# Shaping a nanobody against bacterial ribosomal protein bS16

The target is bS16, a protein of the bacterial small ribosomal subunit: MAVRIRMMRMGRKNRPFYRIGAFDAHEERDGMSIENLGTYDPMESNNEKQVTLKRERVDYWLSVGAKPTETVASIFKKLGIAFKK

The starting binder is a nanobody: QVQLVESGGGLVQAGGSLRLSCAASGFTSSNSYVAWFRRAPGKEREFVAAINWRDGSTYYADSVKGRFTISRDHAKNTVSLQMNSLRPEDTAVYYCAANVRRYDSDGYVSYSEYWGQGTRVTVSA

In silico complex, binder last:
């Protein structure tokens, strides 16, 4: 069973806000996370506050083979977080 | 409000078995994962096993696959971890965790992550 690090929409309708989590790769898009890893607020004006990550937990999941989705991968690249493929 | 309480930890010799239990209060039968994690001294918390509360689908870390079995009991509102063929490296505090998705009446979507206090497992050589 594979684990993906991906986003899931949360909060109010018409206010983009996302949970970043570790998910079973076969879960549906609106499925539940195994572990919460952070948040992404695209409407936050302070770039330093747009993304919140539990870095040690992200690193743990990456170390056991979890793979980020394309969207999460671009966040990781901006933050200097190394990941495979 | 969900509360999780682990039990069943203790001292056991290598090769032995223990059964951990996670009792949930305030837990609904909504779509959620319930998972076991463990933390050995000086190490990061690592994933052990998870079960989908609704459909019973299971997932195991490679280090425990074939030795541990996760199960749930809807009537008792519990999740259990049967640990067989225990090894000294299984020594850790074991935590139960639950992730719950809720819709409020306003259409607000929230995710809540709950953790138990942990139960200690010691496996002696």
């Amino acid at each position: 069973m594979a684990v993906r690090i991906r986003m899931m929409r949360m909060g109010r309708k018409n206010r983009p806000f996302y949970r970043i989590g570790a998910f079973d790769a076969h879960e549906e898009r609106d499925g539940m996370s195994i572990e919460n890893l952070g948040t992404y607020d695209p409407m936050e004006s302070n770039n330093e506050k747009q993304v919140t990550l539990k870095r040690e937990r992200v690193d743990y999941w990456l170390s056991v083979g979890a793979k980020p989705t394309e969207t999460v991968a671009s966040i990781f690249k901006k933050l200097g977080i190394a990941f495979k493929k | 409000q969900v509360q999780l309480v682990e039990s069943g930890g203790g001292l056991v010799q290598a090769g032995g078995s223990l059964r951990l239990s996670c009792a949930a209060s305030g837990f609904t039968s909504s779509n959620s994962y319930v998972a076991w994690f463990r933390r050995a001294p000086g190490k990061e918390r690592e994933f052990v096993a998870a079960i989908n509360w609704r459909d019973g689908s299971t997932y195991y870390a490679d280090s425990v696959k074939g030795r541990f079995t996760i199960s749930r009991d809807h009537a008792k509102n519990t999740v259990s971890l049967q640990m067989n063929s225990l090894r000294p490296e299984d020594t850790a505090v074991y935590y139960c965790a639950a992730n719950v998705r809720r819709y409020d009446s306003d259409g607000y979507v929230s995710y809540s992550e709950y953790w138990g206090q942990g139960t200690r497992v010691t496996v002696s050589a």

Residues are numbered sequentially along each chain, not by an antibody scheme. At the start, the binder's CDR3 loop lies across target residues M8 to R12 and D30 to N36, and also reaches the target's R19 and K54. CDR1 meets the target's E27 and M32, while the framework rests against the target's I34, E35 and the helix bearing R57, Y60 and W61.

All structures and outcomes here come from computational predictions of the interface, not from measurement. Each step mutates the best design so far and is compared with it.

## 1. What do R101E and S112F do?

In the binder's CDR3, R101 forms a salt bridge with target D30, hydrogen-bonds to its backbone and rests on target M32. Binder S112 only grazes target R19. The variant comes out far behind in the prediction, with no reliable binding pose. Repulsion between the glutamate and D30 is a plausible cause, though S112F may contribute.

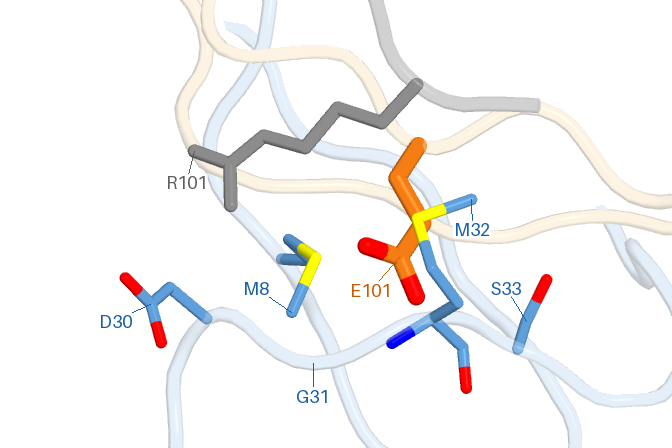
R101E overlaid on the earlier pose near target D30 and M32, with the old side chain gray, the new one orange and target residues blue. Throughout, dashed lines are the polar contacts of just the one model drawn; only those that persist from model to model count as bonds in the text.

## 2. How does Y108F affect binding?

The binder's Y108, in CDR3, lies against target G11 and R12. Removing its hydroxyl is expected to reduce affinity greatly, and the binder can no longer be placed with confidence. The contacts do not explain this, since the tyrosine shows no hydrogen bond to the target.

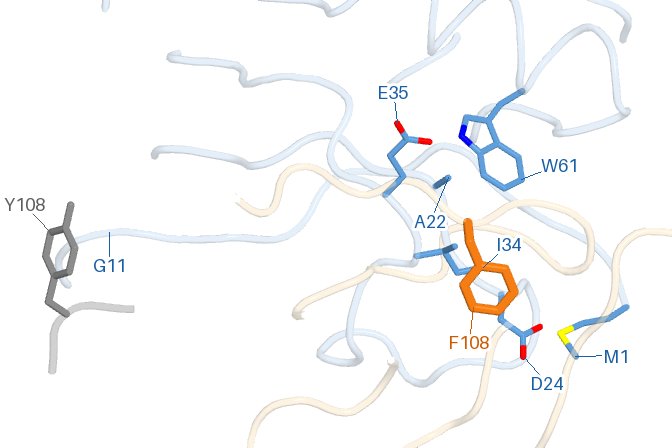
Y108F overlaid on the earlier pose, with target residues including G11, I34 and W61.

## 3. What happens with R101I?

This mutation puts a hydrophobic side chain in place of the arginine that holds target D30 and M32. The variant is predicted to bind much more weakly. Isoleucine touches target G31 and M32 but makes neither polar link to D30, suggesting that packing alone is not enough here.

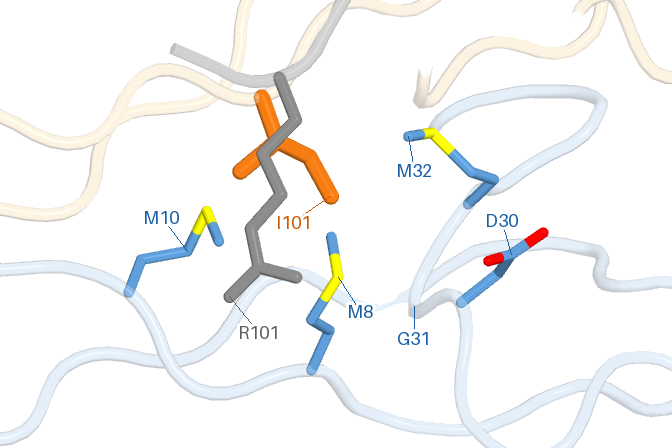
R101I beside target D30, G31 and M32.

## 4. What is the effect of E113Y?

Near the end of CDR3, binder E113 pairs with target K54, leans on target N36 and hydrogen-bonds to its backbone. The tyrosine variant is a far poorer predicted binder. Its pose is uncertain, but losing the negative charge opposite K54 is a likely reason.

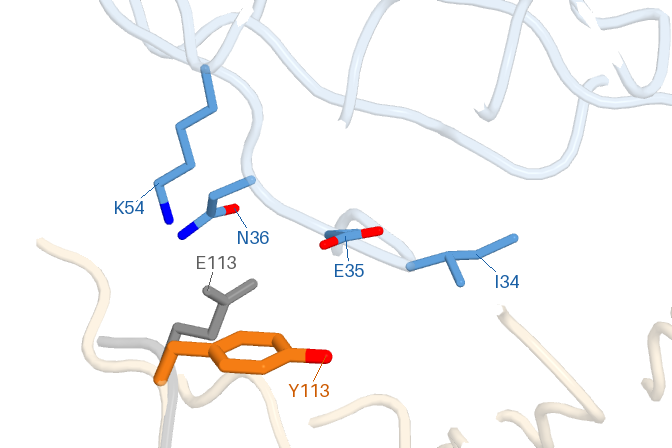
E113Y with target N36 and K54.

## 5. How does Y33R fare?

In CDR1, binder Y33 hydrogen-bonds to target E27 and sits against both it and target M32. Arginine is expected to enhance affinity, and Y33R is carried forward. The new side chain forms a salt bridge with E27, bonds to the M32 backbone and reaches target I34. Binder Y59 also gains contact with I34, while binder Y111 leaves M32. A long, positive hydrogen-bond donor probably suits this acidic loop and its accessible backbone.

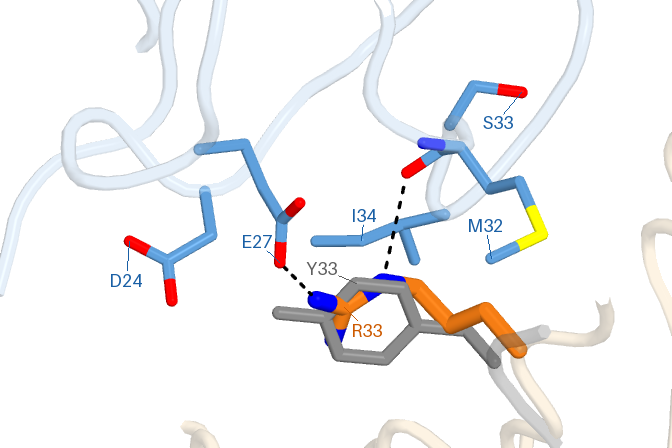
Y33R among target E27, M32 and I34.

## 6. What follows from R33H?

Binder R33 now engages target E27, M32 and I34. With histidine there, predicted binding is sharply reduced. The ring still touches E27 and keeps the bond to the M32 backbone, but the salt bridge and the I34 contact disappear. Binder Y59 also lets go of target V3 and I34. Histidine, shorter and mostly neutral, seems unable to cover the same ground.

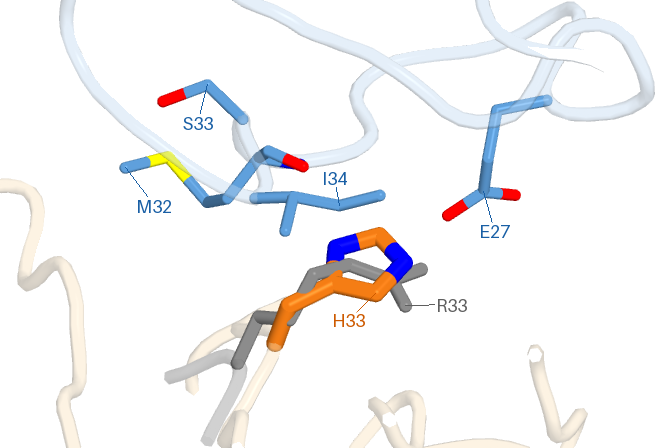
R33H beside target E27, M32 and I34.

## 7. What do R101G and S110A change?

Binder R101 here bonds to the backbone of target D30 and rests on target M32, while S110, also in CDR3, has no lasting partner. The pair comes out far behind in the prediction. Glycine only brushes M32, as alanine does target M10, and binder N99 and V109 each lose a hydrogen bond to the target backbone. A looser CDR3 could be responsible, though the two mutations cannot be separated.

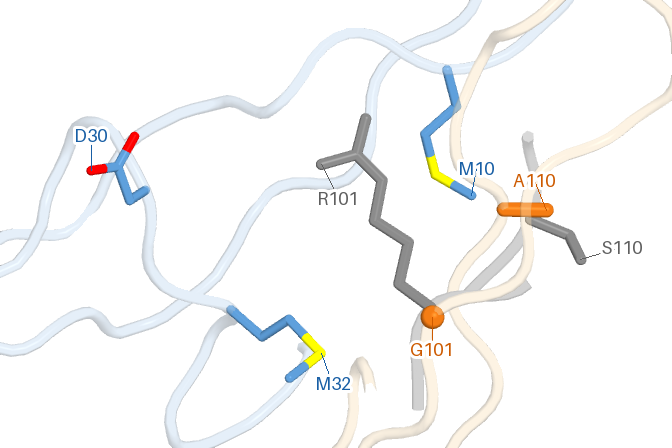
R101G and S110A with target M10, D30 and M32.

## 8. How do R33Y and D55G compare?

This step restores tyrosine in place of the arginine touching target E27, M32 and I34, and trims D55, a CDR2 residue with no stable target contact. The result is a poorer predicted binder. A hydrogen bond replaces the E27 salt bridge, binder Y59 loses several contacts, and the glycine finds no partner. Undoing step 5 could account for this, leaving the glycine's effect unclear.

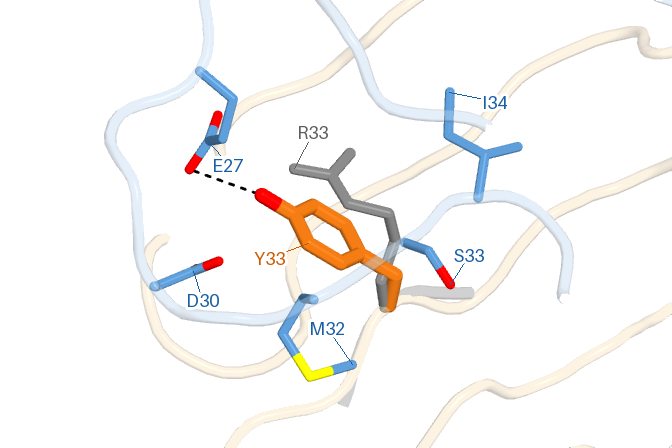
R33Y near target E27, M32 and I34.

## 9. What happens with R33W and A50S?

Binder R33 spans target E27, M32 and I34, whereas A50 in CDR2 has no consistent contact with the target. The mutations are expected to reduce affinity greatly, and no dependable pose emerges. Tryptophan's bulk and lack of charge may be to blame, but A50S could also matter.

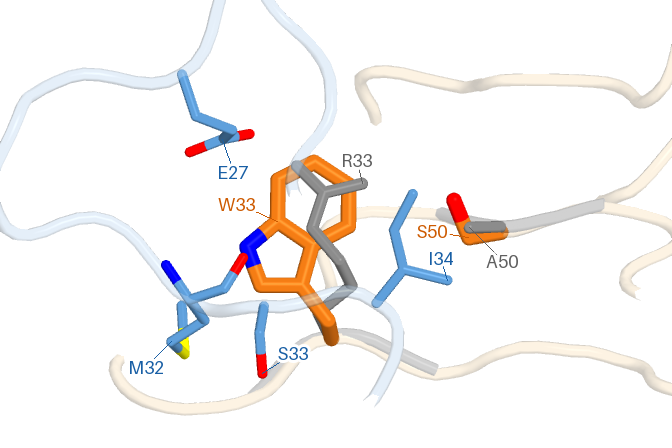
R33W and A50S overlaid on the earlier pose, with target E27, M32 and I34.

## 10. What does D106Y do?

Binder D106 lies in CDR3 without a regular target partner. With tyrosine, predicted binding is essentially unchanged, and the mutation is not kept. The ring merely skims target R12, suggesting that this position sits at the edge of the interface.

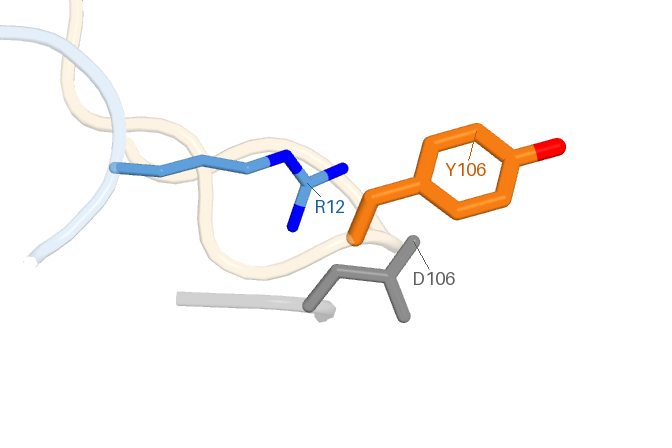
D106Y near target R12.

## 11. What is the effect of N99S with D106E?

In CDR3, binder N99 hydrogen-bonds to target N36 and to the backbone of target S33 and I34, while binder D106 has no firm contact. The variant is predicted to bind more weakly. Serine keeps only the S33 bond, and the glutamate hardly reaches target R12. Serine is probably too short to maintain the network, although its effect is not isolated.

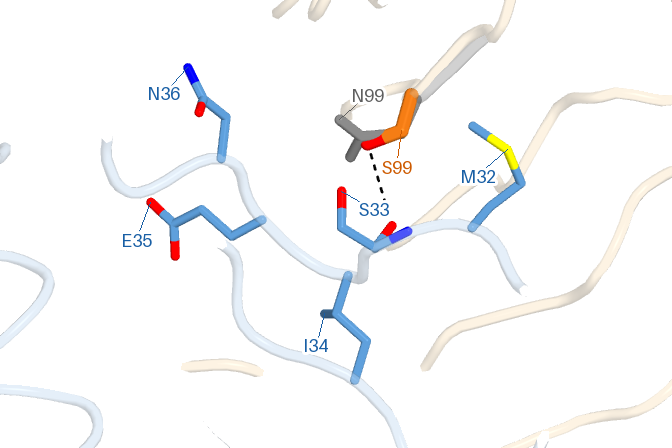
N99S beside target S33, I34 and N36.

## 12. How do S29L and N99L fare?

Leucines replace S29, a CDR1 residue that does not engage the target, and binder N99, with its bonds to target S33, I34 and N36. Predicted binding is greatly reduced. Binder L29 stays unengaged, and L99 presses on target M32, S33 and N36 without hydrogen bonds. Binder E113 also loses its hold on N36. This part of the target likely needs a polar partner, though S29L may play a part.

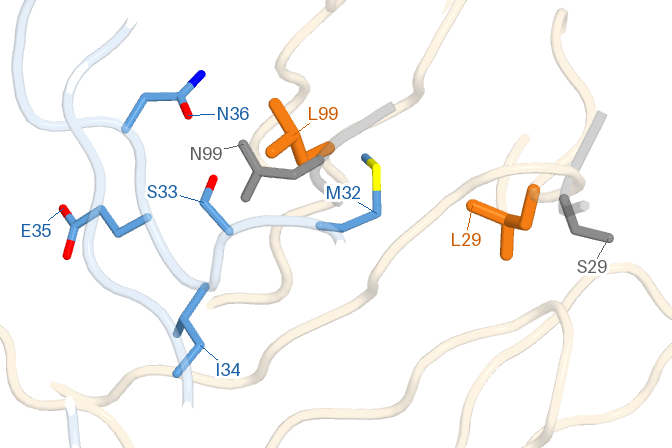
N99L and S29L, with target M32, S33 and N36.

## 13. What follows from E113L?

Leucine replaces the binder glutamate that links to target N36 and K54. The design comes out far behind in the prediction and has no well-defined pose. Together with step 4, this suggests that the position needs its carboxylate more than it needs bulk.

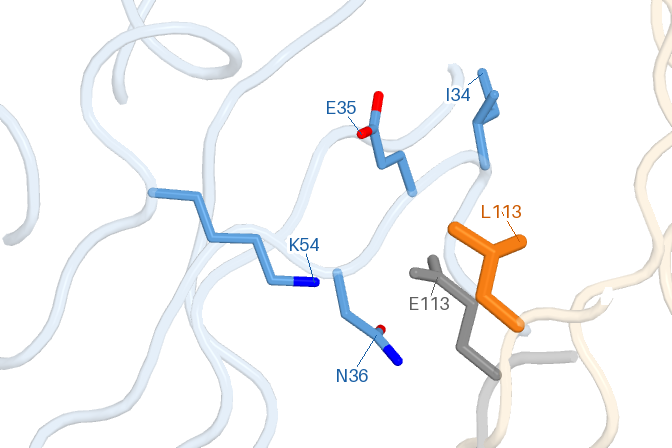
E113L with target N36 and K54.

## 14. What do R33Y and E113T do together?

Binder R33 holds target E27, M32 and I34, and binder E113 holds target N36 and K54. Changing both gives a much poorer predicted binder whose placement is uncertain. Each mutation removes the charge behind a salt bridge, so both may contribute.

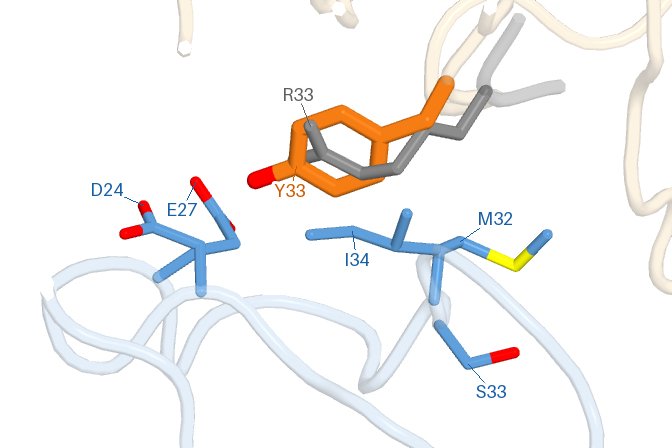
R33Y with target D24, E27 and M32.

## 15. What happens with D55R and V109P?

Binder D55 in CDR2 has no lasting target contact, while V109 in CDR3 shares a backbone hydrogen bond with target G11. The variant comes out ahead in the prediction, and both mutations enter the best design so far.

Binder R55 forms a salt bridge with target E28, whereas proline, which has no backbone NH, loses the G11 bond. Elsewhere, binder N52 bonds to target E27 and binder D104 pairs with target R12. Another positive charge facing the acidic loop plausibly drives the gain, but neither mutation is tested alone.

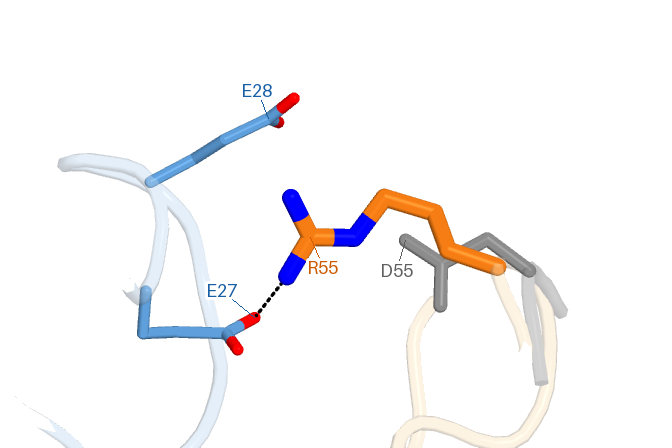
D55R beside target E27 and E28.

## 16. How do R33Y and E113Y affect this design?

Binder R33 now forms salt bridges with target D24 and E27, and binder E113 still engages target N36 and K54. The double mutant is predicted to bind far more weakly. Both tyrosines find contacts, Y33 with target E27, M32 and I34, and Y113 with target E35 and the I34 backbone. These apparently cannot make up for the lost charge pairs.

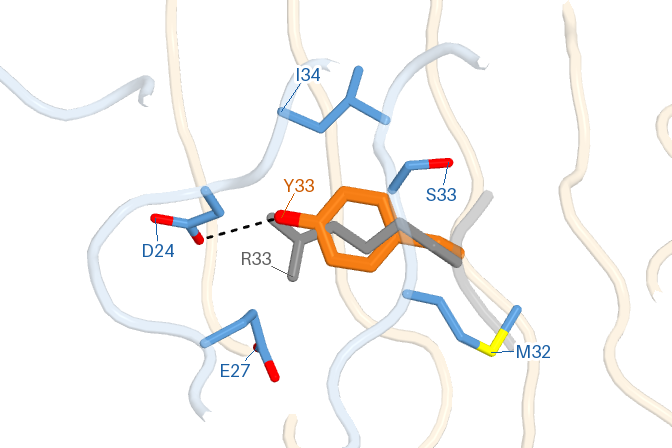
R33Y among target D24, E27, M32 and I34.

## 17. What do Y59L and D104E change?

In CDR2, binder Y59 nestles against target M1, A2, V3, D24 and I34 and bonds to the A2 backbone. In CDR3, binder D104 pairs with target R12. Predicted binding is strongly reduced, with no trustworthy pose. Since D104E preserves the charge, losing the tyrosine's broad contact is the likelier cause, though this is unproven.

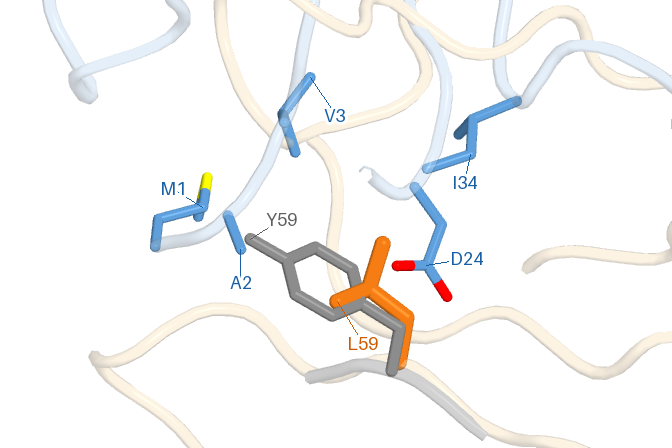
Y59L overlaid on the earlier pose, with target M1, A2, V3, D24 and I34.

## 18. What is the effect of N99D with P109I?

Binder N99 touches target M32 and hydrogen-bonds to target S33, I34 and N36, while binder P109 has no stable partner. The variant is predicted to bind more tightly, and both mutations are kept.

Aspartate trades those hydrogen bonds for a salt bridge with target R19. Isoleucine settles on target M10 and restores the backbone bond to target G11. Meanwhile, binder R33 gives up its salt bridges and bonds to the backbone of target S33 and I34. The new charge pair, the restored backbone pairing or both could explain the gain.

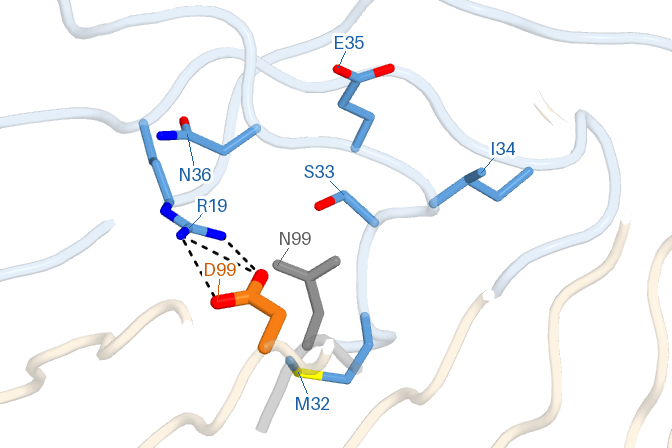
N99D with target R19, M32 and N36.

## 19. How do N31I and D106E fare?

Binder N31 in CDR1 lightly touches target M32, and D106 in CDR3 just reaches target K13. The mutations are expected to reduce affinity substantially. The glutamate gains a salt bridge with target R12, but the isoleucine finds no partner, binder D99 and R101 both leave M32, and R101 loses its bond to target D30. The loops may shift at the expense of central contacts, though which mutation causes this is unclear.

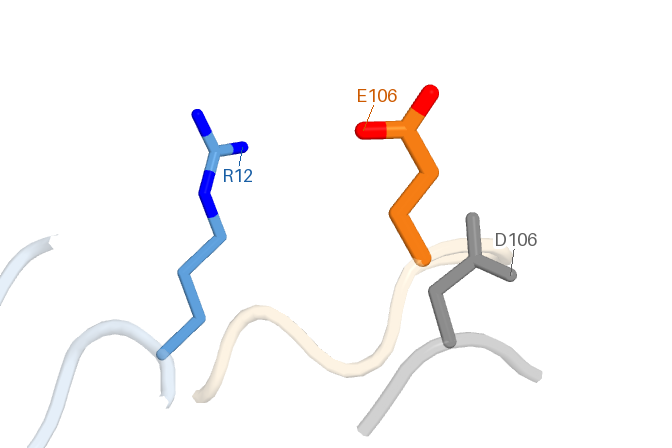
D106E beside target R12.

## Which design leads overall?

The design from step 18 is the overall best and comes out far ahead of the start in the prediction, with a confidently modelled interface. It carries Y33R, D55R, N99D and V109I.

Its sequence is: QVQLVESGGGLVQAGGSLRLSCAASGFTSSNSRVAWFRRAPGKEREFVAAINWRRGSTYYADSVKGRFTISRDHAKNTVSLQMNSLRPEDTAVYYCAADVRRYDSDGYISYSEYWGQGTRVTVSA

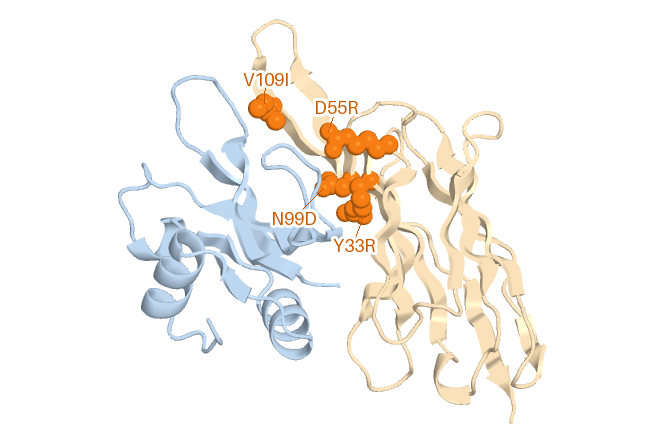
The whole final complex, with the target pale blue, the binder pale orange and the side chains that differ from the start as orange spheres.

## What does this target want from a binder?

The predictions favor arginines along the target's acidic loop from E27 to M32. Single mutations support this at binder positions 33 and 101, while the evidence for binder R55, opposite target E28, comes from a paired change. In the final model, R33 and R101 both rest on target M32 and bond to the target backbone, so reach and hydrogen bonding probably matter alongside charge.

Opposite the target's K54 and R19, the predictions favor acidic side chains: glutamate at binder position 113 and, less certainly, aspartate at 99. They also favor keeping the binder's tyrosines at 108 and probably 59. Isoleucine at 109 offers both packing on target M10 and a backbone bond to target G11. Binder Y111 covers target M8, M10, R19 and M32, and framework residues F37, R45, E46 and F47 meet target I34, E35 and the nearby helix, but these positions are untested.

The predictions argue against removing the charge at binder positions 101 or 113, placing aromatic rings at 33, or using serine or leucine at 99, although several of these changes appear only in pairs. Mutations at the peripheral position 106 bring no predicted gain, even when a new salt bridge forms. A new charge pair appears most useful when the contacts around target M32 stay intact.